Nanobody replacements at the surface of an L,D-transpeptidase domain

The site on this target, an L,D-transpeptidase catalytic domain-containing protein, mixes strands with loops rich in proline and glycine, and puts aromatic rings close to acidic side chains. A binder must cover the nonpolar patches while replacing the hydrogen bonds that any buried polar group gives up with water. The binder here is a 116-residue nanobody. Its complexes with the target are modeled, and every outcome is a prediction drawn from those models, not a measurement.

Target sequence: MFPRLAFAIAVAAGSILVGSPAQAAPEVVAFSGNYPSGTIVVRTNERRLYLVLGDGSAMRYKVGVGRAGKQWAGVSRVDGKYTYPAWAPPPEIRRDKPSLPEVIPGGSPHNPMGVAALTLTGGEYAIHGTNSPKSIGGFVSYGCIRMYNQDIADLYQRVQVGTPVVVQ

Starting nanobody: QVQLVESGGGLVQPRGSLRLSCAASGFTIKGYRMSWYRQAPGKEREMVSTIHSSLFIMNYSDSVKGRFTISRDNAKNTVYLHMNSLKPEDTAVYYCNAYRGDESPWGQGTQVTVSS

Predicted starting complex, target first:
Amino acid sequence: MFPRLAFAIAVAAGSILVGSPAQAAPEVVAFSGNYPSGTIVVRTNERRLYLVLGDGSAMRYKVGVGRAGKQWAGVSRVDGKYTYPAWAPPPEIRRDKPSLPEVIPGGSPHNPMGVAALTLTGGEYAIHGTNSPKSIGGFVSYGCIRMYNQDIADLYQRVQVGTPVVVQ
Amino acid sequence: QVQLVESGGGLVQPRGSLRLSCAASGFTIKGYRMSWYRQAPGKEREMVSTIHSSLFIMNYSDSVKGRFTISRDNAKNTVYLHMNSLKPEDTAVYYCNAYRGDESPWGQGTQVTVSS
Repeated sequence: MFPRLAFAIAVAAGSILVGSPAQAAPEVVAFSGNYPSGTIVVRTNERRLYLVLGDGSAMRYKVGVGRAGKQWAGVSRVDGKYTYPAWAPPPEIRRDKPSLPEVIPGGSPHNPMGVAALTLTGGEYAIHGTNSPKSIGGFVSYGCIRMYNQDIADLYQRVQVGTPVVVQ
Repeated sequence: QVQLVESGGGLVQPRGSLRLSCAASGFTIKGYRMSWYRQAPGKEREMVSTIHSSLFIMNYSDSVKGRFTISRDNAKNTVYLHMNSLKPEDTAVYYCNAYRGDESPWGQGTQVTVSS
């Protein structure tokens, strides 16, 4: 008849946190890339950013990436970190959206950089927050990598100037 | 030879304005992050403002936000710092810097003195 015990739940220390708190936190996933710990890997087709942890895992973030014709690949490094940066629309964006102001102050709800930016060597691209969270997970930008503001704030605390970045 | 030359410094009254220029030669500033730094007597050199090449992300230290504006003119190979509402604490030698990860040339500096 039964004697099936439902579970053998090992009662370890009982409390420590398994599965809590997951609020806005990136997801830790298995990651088989051959990258040093602390490397940022952006997989454009997946619309995902991975921060390599060095134990066969990475922290995974959902991102918005370049639209068709604006995607790029390469190796770079973080060369600057800024909270609430000011922004001026580049000429390409201004041609597409001529009503944009000449400069958008940092912290403005209209600033597309959101709460933070990690700028990359070469001067063309950044990983940054957003003022348009519905765009996250899409092929939407002129080439920069967009994150939810809570996600870029989390990533910002984990990386430093000099952090390697691979975009593929 | 790679060179950055700052100019436009001088003596100015409080609440006055100055425009600093940083002219590059031996390389093009296109592709470089351009920055202004300053060093007051007895203090460490500090970042004042930064402007990125193609992104046009600009950053300012808290002490100059709203008063200073960085800009660049790639056709003239020059970066500017427009300084308004100057204060005695803005007195320093101002340096221009170009950065692309593999090179980081500095200018010789230009003195700005705001009378007290």

Residues are numbered sequentially along each chain, not by an antibody scheme. Replacements are always in the nanobody, and the residues they touch belong to the target. Each candidate is built on and compared with the incumbent, the best design so far.

1. Glycine goes in place of Ser54, a CDR2 residue that rests against the target's Glu124 and makes a backbone-to-backbone hydrogen bond with Gly123. The prediction is essentially unchanged, and the incumbent stays. Glycine keeps the bond but loses Glu124, while the binder's Ser53 leaves Gly123. The serine side chain seems to contribute little.

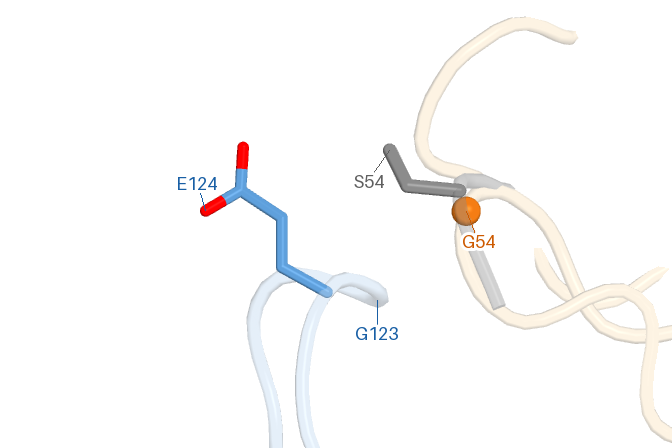
Glycine in place of Ser54 near target Gly123 and Glu124, with the old side chain gray, the new residue orange and the target blue. Each close-up shows one of several predicted models, with close polar atoms joined by dashes; the text counts only contacts that most of the models share.

2. This candidate has threonine in place of Arg33, which reaches from CDR1 to hydrogen-bond with the backbone of Asp79. The result is a predicted loss. No reliable pose emerges, so new contacts cannot be read, but threonine is probably too short to span the same gap.

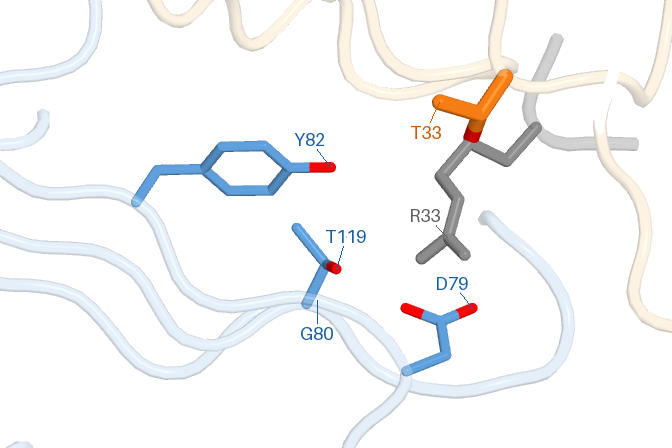
Threonine in place of Arg33, with target Asp79, Gly80, Tyr82 and Thr119.

3. Leucine is tried in place of Met58, a CDR2 residue that pairs its backbone with that of Ala86 and lies against Trp87, Ala88 and Val103. The models call it a draw, so methionine remains. Leucine keeps the backbone bond and touches Ala86 and Val103, suggesting that methionine's particular contacts are dispensable.

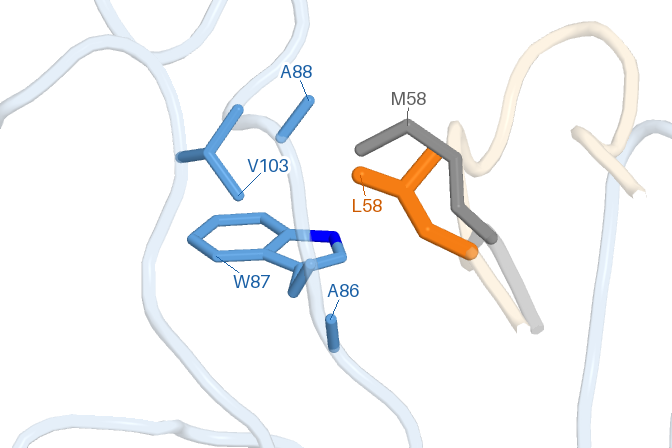
Leucine in place of Met58, with target Ala86, Trp87, Ala88 and Val103.

4. Serine stands in place of Arg33, the partner of the Asp79 backbone. A predicted loss follows, with no dependable placement of the binder. Like threonine, serine can donate a hydrogen bond, but it presumably lacks the reach, and it has no positive charge to offer near an aspartate.

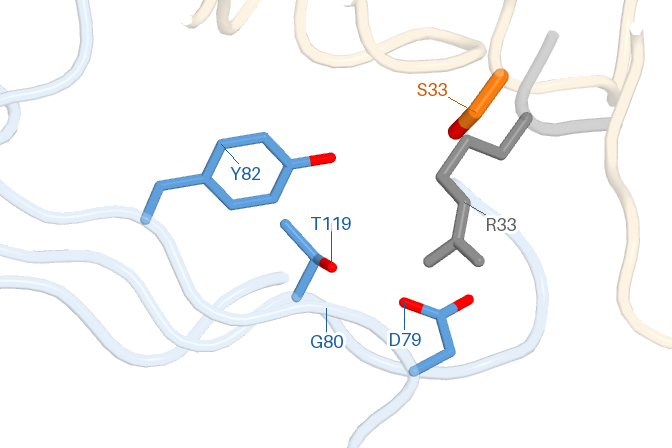
Serine in place of Arg33, with target Asp79, Gly80, Tyr82 and Thr119.

5. Arginine goes in place of Ile57, whose side chain extends from CDR2 to Pro85 and Met113. This brings a predicted loss, and the modeled complex is uncertain. A long, charged side chain is likely a poor match for these nonpolar neighbors.

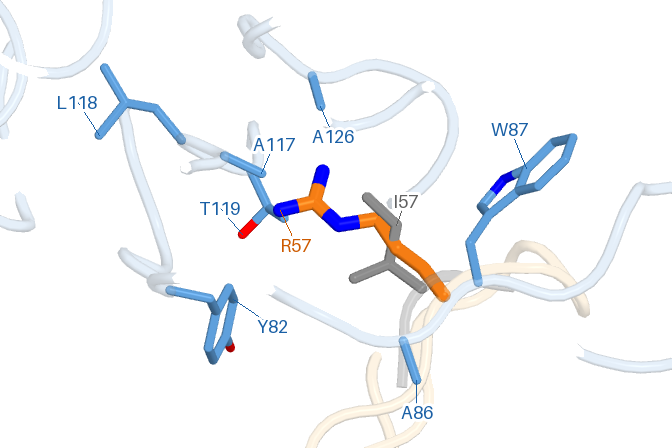
Arginine in place of Ile57, laid onto the earlier design's pose, with target residues including Tyr82, Trp87, Ala117 and Thr119.

6. Two replacements come together: glycine in place of Arg33, which bonds to Asp79, and proline in place of Leu55. That CDR2 leucine hydrogen-bonds through its backbone to Trp87 and nestles against Glu124, Tyr125 and Ala126. The pair gives a predicted loss and no trustworthy pose. Glycine removes the arginine's reach, while proline restricts the backbone and lacks an amide hydrogen, so either could be responsible.

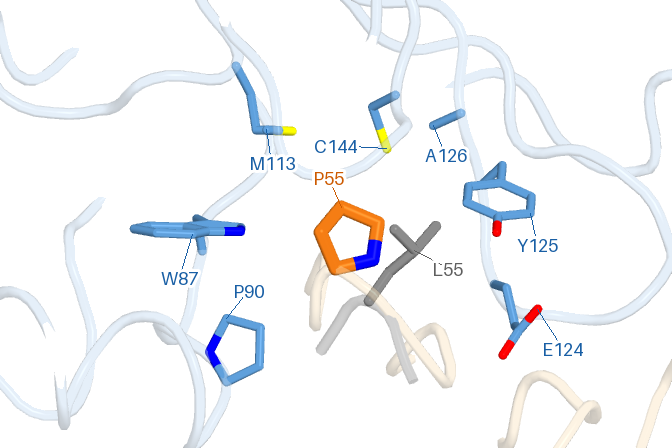
Proline in place of Leu55, with target residues including Trp87, Glu124, Tyr125 and Ala126.

7. Asparagine is put in place of His52, a CDR2 residue that hydrogen-bonds to Tyr82 and leans on both Tyr82 and Thr119. A predicted gain makes this candidate the incumbent. Asn52 only grazes Thr119, so its contacts here do not explain the improvement. Later models show it bonding to the Gly123 backbone, a role that may suit a small amide.

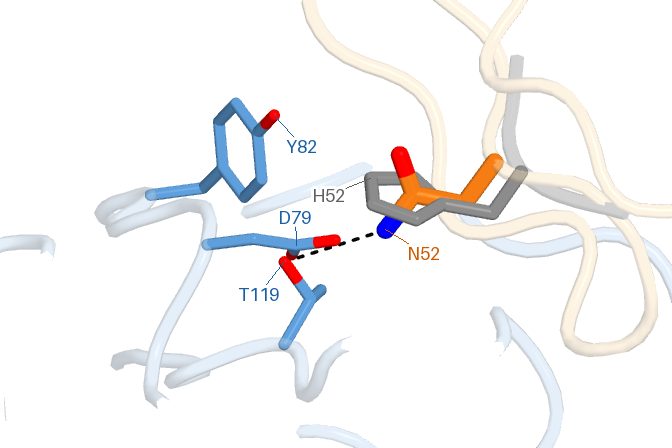
Asparagine in place of His52, with target Asp79, Tyr82 and Thr119.

8. This candidate carries arginine in place of Ser53 and serine in place of Leu55. In the incumbent, Ser53 hydrogen-bonds to the Gly123 backbone, while Leu55 bonds to Trp87 and touches Glu124, Tyr125, Ala126 and Cys144. The predicted loss is large, and the binder finds no convincing position. Arginine may crowd the loop and serine may leave the leucine's niche unfilled, but the effects cannot be separated.

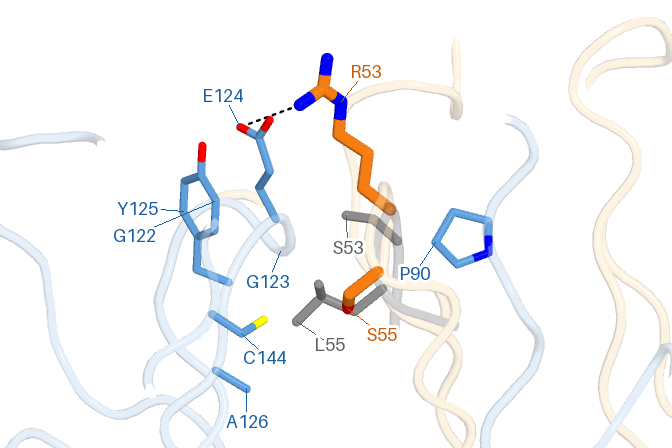
Arginine in place of Ser53 and serine in place of Leu55, with target Gly123, Glu124, Tyr125, Ala126 and Cys144 among those shown.

9. Glycine in place of Ser53, which bonds to Gly123, is paired with proline in place of Ile57, which contacts Pro85 and Met113. Together they produce a large predicted loss, without a credible pose. Proline could distort the backbone between binder residues 56 and 58, both bonded to the target, although the missing serine hydroxyl may also matter.

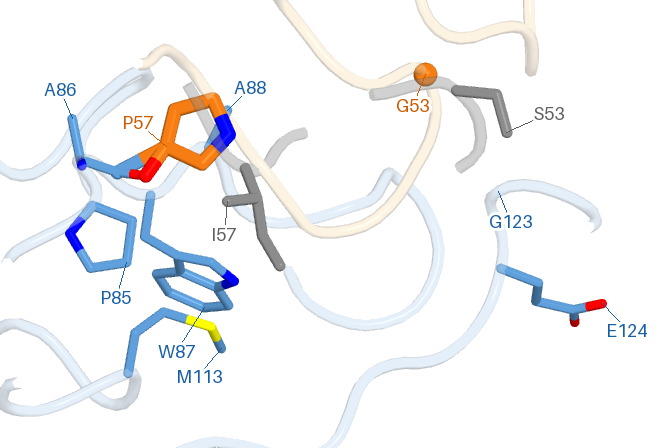
Glycine in place of Ser53 and proline in place of Ile57, with target residues including Pro85, Met113 and Gly123.

10. Lysine takes the place of Ser54, beside Gly123 and Glu124. Neither gain nor loss is predicted, and serine is kept. Lysine preserves the backbone bond to Gly123 and lies along both residues, with no salt bridge to the glutamate evident. Since glycine is also tolerated, side-chain identity appears to matter little here.

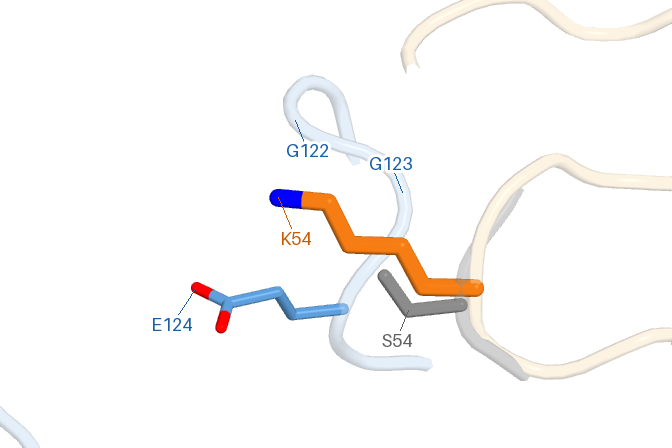
Lysine in place of Ser54, with target Gly122, Gly123 and Glu124.

11. Lysine goes in place of Gly31, a CDR1 residue with no consistent target contact. The candidate shows a predicted loss. Lysine merely brushes Gly122, which hardly accounts for it; perhaps the loop needs glycine's backbone freedom to position nearby Arg33.

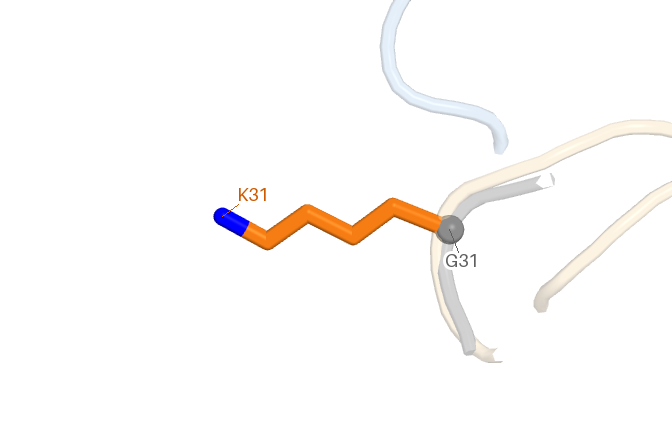
Lysine in place of Gly31, with no target residue close enough to draw.

12. Isoleucine is tried in place of Met58, which bonds to the Ala86 backbone and now touches Ala86, Trp87, Ala88 and Val103. This yields a predicted gain, and the candidate becomes the incumbent. Ile58 keeps the bond but rests only on Ala86, so broader contact is not the explanation. Unlike methionine and leucine, isoleucine branches at its beta carbon, which may favor the extended backbone needed for pairing.

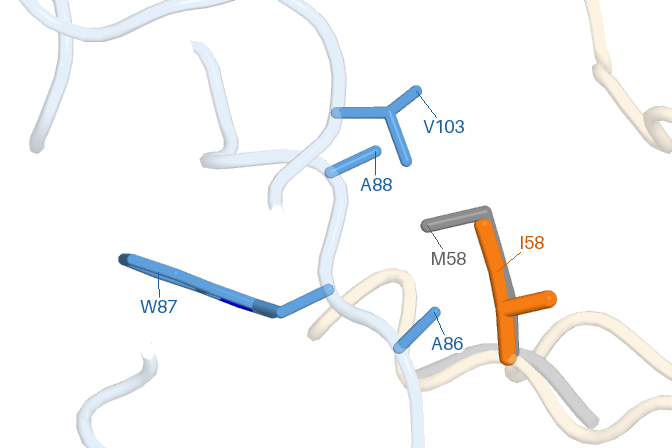
Isoleucine in place of Met58, with target Ala86, Trp87, Ala88 and Val103.

13. Leucine stands in place of Ile57, which now contacts Pro85, Met113 and Thr119. The models return a large predicted loss. Leucine keeps Met113 but otherwise shifts to Tyr82 and Trp87. Meanwhile the binder loses hydrogen bonds from Arg33 to Tyr82 and from Ser54 to Gly123. The two side chains are isomers, so shape, beyond hydrophobicity, seems to govern how this region seats.

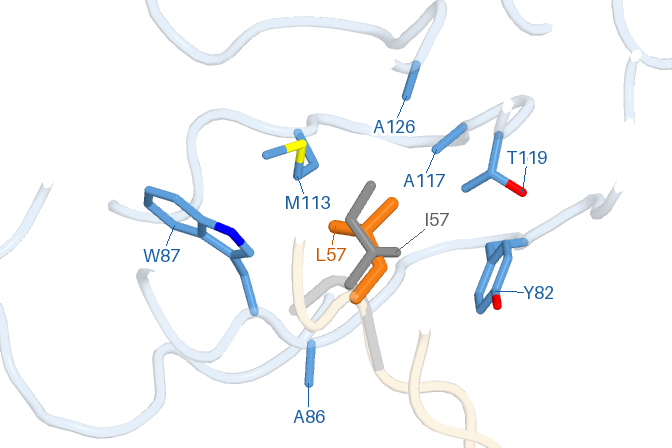
Leucine in place of Ile57, with target residues including Tyr82, Trp87, Met113 and Thr119.

14. Isoleucine goes in place of Phe56, a CDR2 residue that lies against Ala88 and bonds with it backbone to backbone. A large loss is predicted. Both local interactions survive, but the binder's other contacts shift: Leu55 gains a backbone bond with Gly123 and Ile58 reaches Val103, while Asn52 loses its bond to Gly123 and Ile57 leaves Thr119. Beta branching at this position may strain the loop.

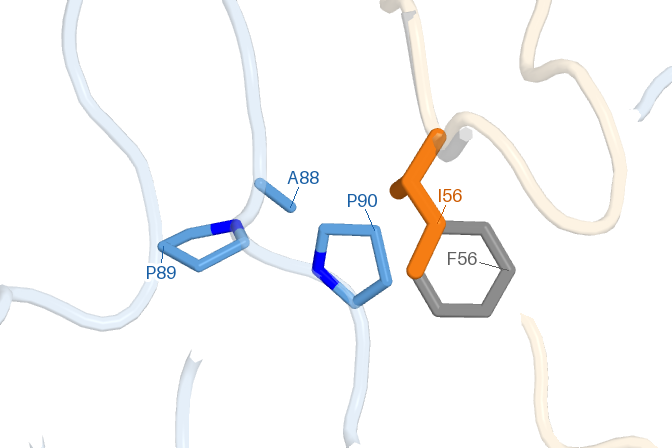
Isoleucine in place of Phe56, with target Ala88, Pro89 and Pro90.

15. Histidine is put in place of Arg33, which in this incumbent hydrogen-bonds to Tyr82 as well as the Asp79 backbone. The outcome is a large predicted loss, with no well-defined pose. Histidine is shorter and mostly uncharged at neutral pH, reinforcing the inference that this position needs arginine's length and charged, hydrogen-bonding tip.

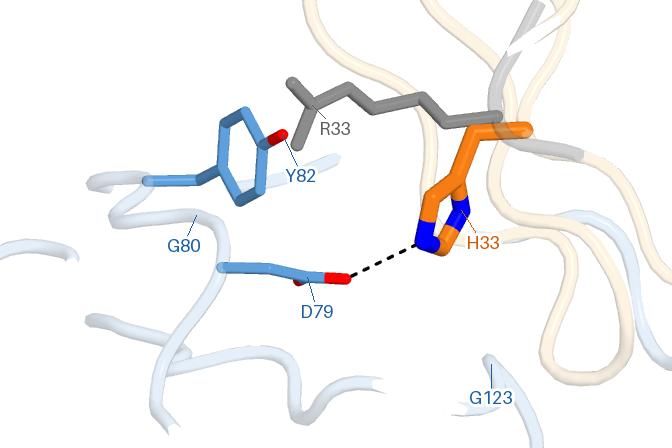
Histidine in place of Arg33, with target Asp79, Gly80, Tyr82 and Gly123.

16. Asparagine in place of Leu55 accompanies leucine in place of Ile57. Leu55 bonds to Trp87 and touches Glu124, Tyr125, Ala126 and Cys144; Ile57 meets Pro85, Met113 and Thr119. The combination leads to a large predicted loss and an unresolved pose. Leucine at 57 does comparable damage alone, so the cost of the polar asparagine remains unknown.

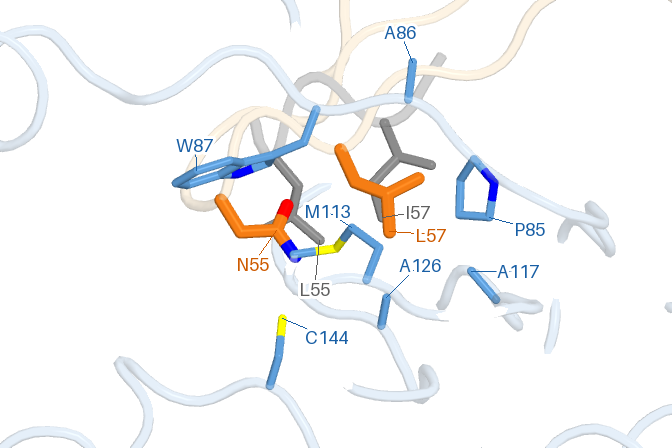
Asparagine in place of Leu55 and leucine in place of Ile57, with target Pro85, Trp87, Met113, Ala126 and Cys144 among those shown.

17. Serine goes in place of Lys30, a CDR1 residue with no lasting hold on the target. The prediction stays level, and the incumbent stands. Serine makes no regular contact either, as expected for a position outside the interface.

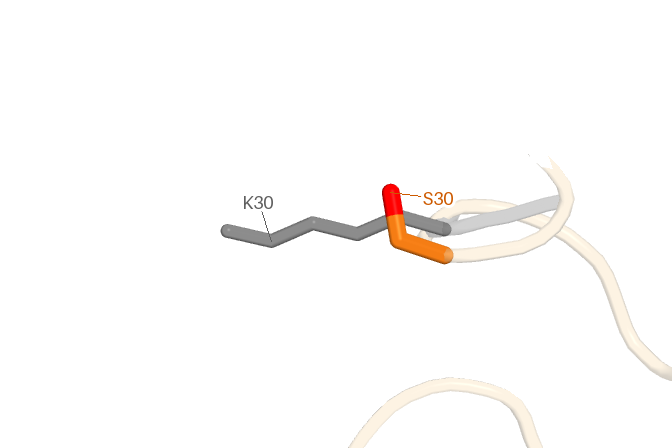
Serine in place of Lys30, with no target residue near enough to draw.

18. This candidate combines leucine in place of Thr50, a CDR2 residue that only skims Tyr82, with glycine in place of Phe56, which touches Ala88 and bonds to its backbone. The pair earns a predicted gain and becomes the incumbent. Leu50 settles against Tyr82, Gly56 keeps the backbone bond, and the binder's framework Arg72 gains a hydrogen bond to the Ala88 backbone. Ser54 lets go of Gly123 and Glu124, and Leu55 of Ala126. Leucine may cover the tyrosine better, and glycine may relax the loop or make room for Arg72, but neither replacement can be credited alone.

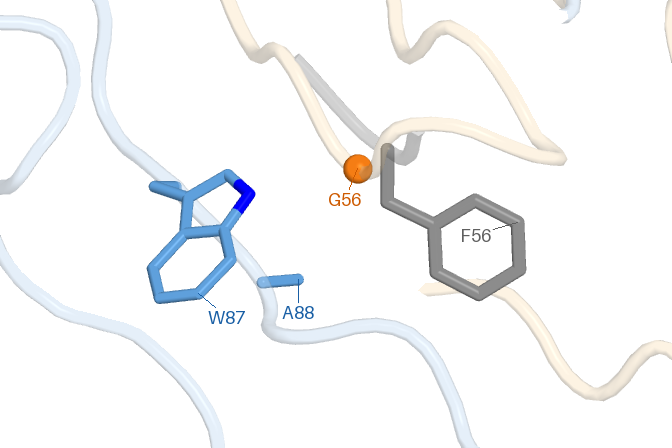
Glycine in place of Phe56, with target Trp87 and Ala88.

That candidate is the best overall, carrying Leu50, Asn52, Gly56 and Ile58. It shows a large predicted gain over the starting nanobody, and its interface is modeled with confidence.

Final nanobody: QVQLVESGGGLVQPRGSLRLSCAASGFTIKGYRMSWYRQAPGKEREMVSLINSSLGIINYSDSVKGRFTISRDNAKNTVYLHMNSLKPEDTAVYYCNAYRGDESPWGQGTQVTVSS

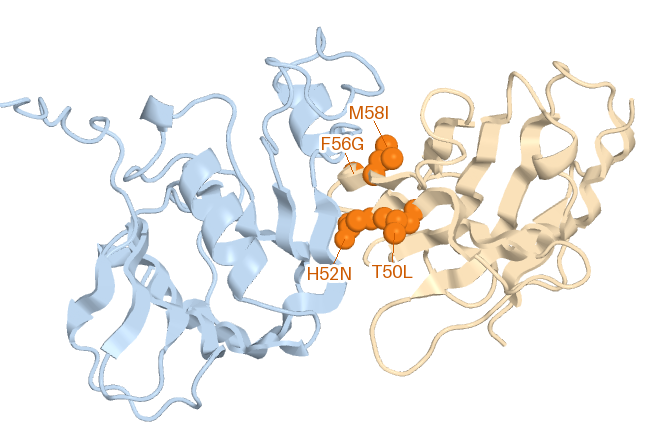
The whole final complex, with the target pale blue, the binder pale orange and side chains that differ from the start as orange spheres.

The predictions favor a binder whose CDR2 backbone fits along the target's Ala86, Trp87 and Ala88, hydrogen-bonding from positions 58, 55 and 56, with support from Arg72. Beta-branched isoleucine is preferred at 58, and at 57, where it meets the target's Tyr82, Pro85, Met113 and Thr119. Position 56 accepts glycine, at least alongside Leu50. Leucine at 55 covers the target's Glu124 and Tyr125, though it is never replaced on its own.

Around the target's Asp79 and Tyr82, the models favor the long reach of Arg33, with the binder's Leu50 and Asn59 against the tyrosine and its CDR3 Tyr99 against the aspartate. A small amide suits position 52, facing the target's Gly123, while positions 30 and 54 tolerate the replacements tried. The predictions argue against shorter residues at 33, lysine at 31, isoleucine at 56, and arginine or even leucine at 57. They also disfavor the combinations that put proline or small polar residues at 55, or proline at 57.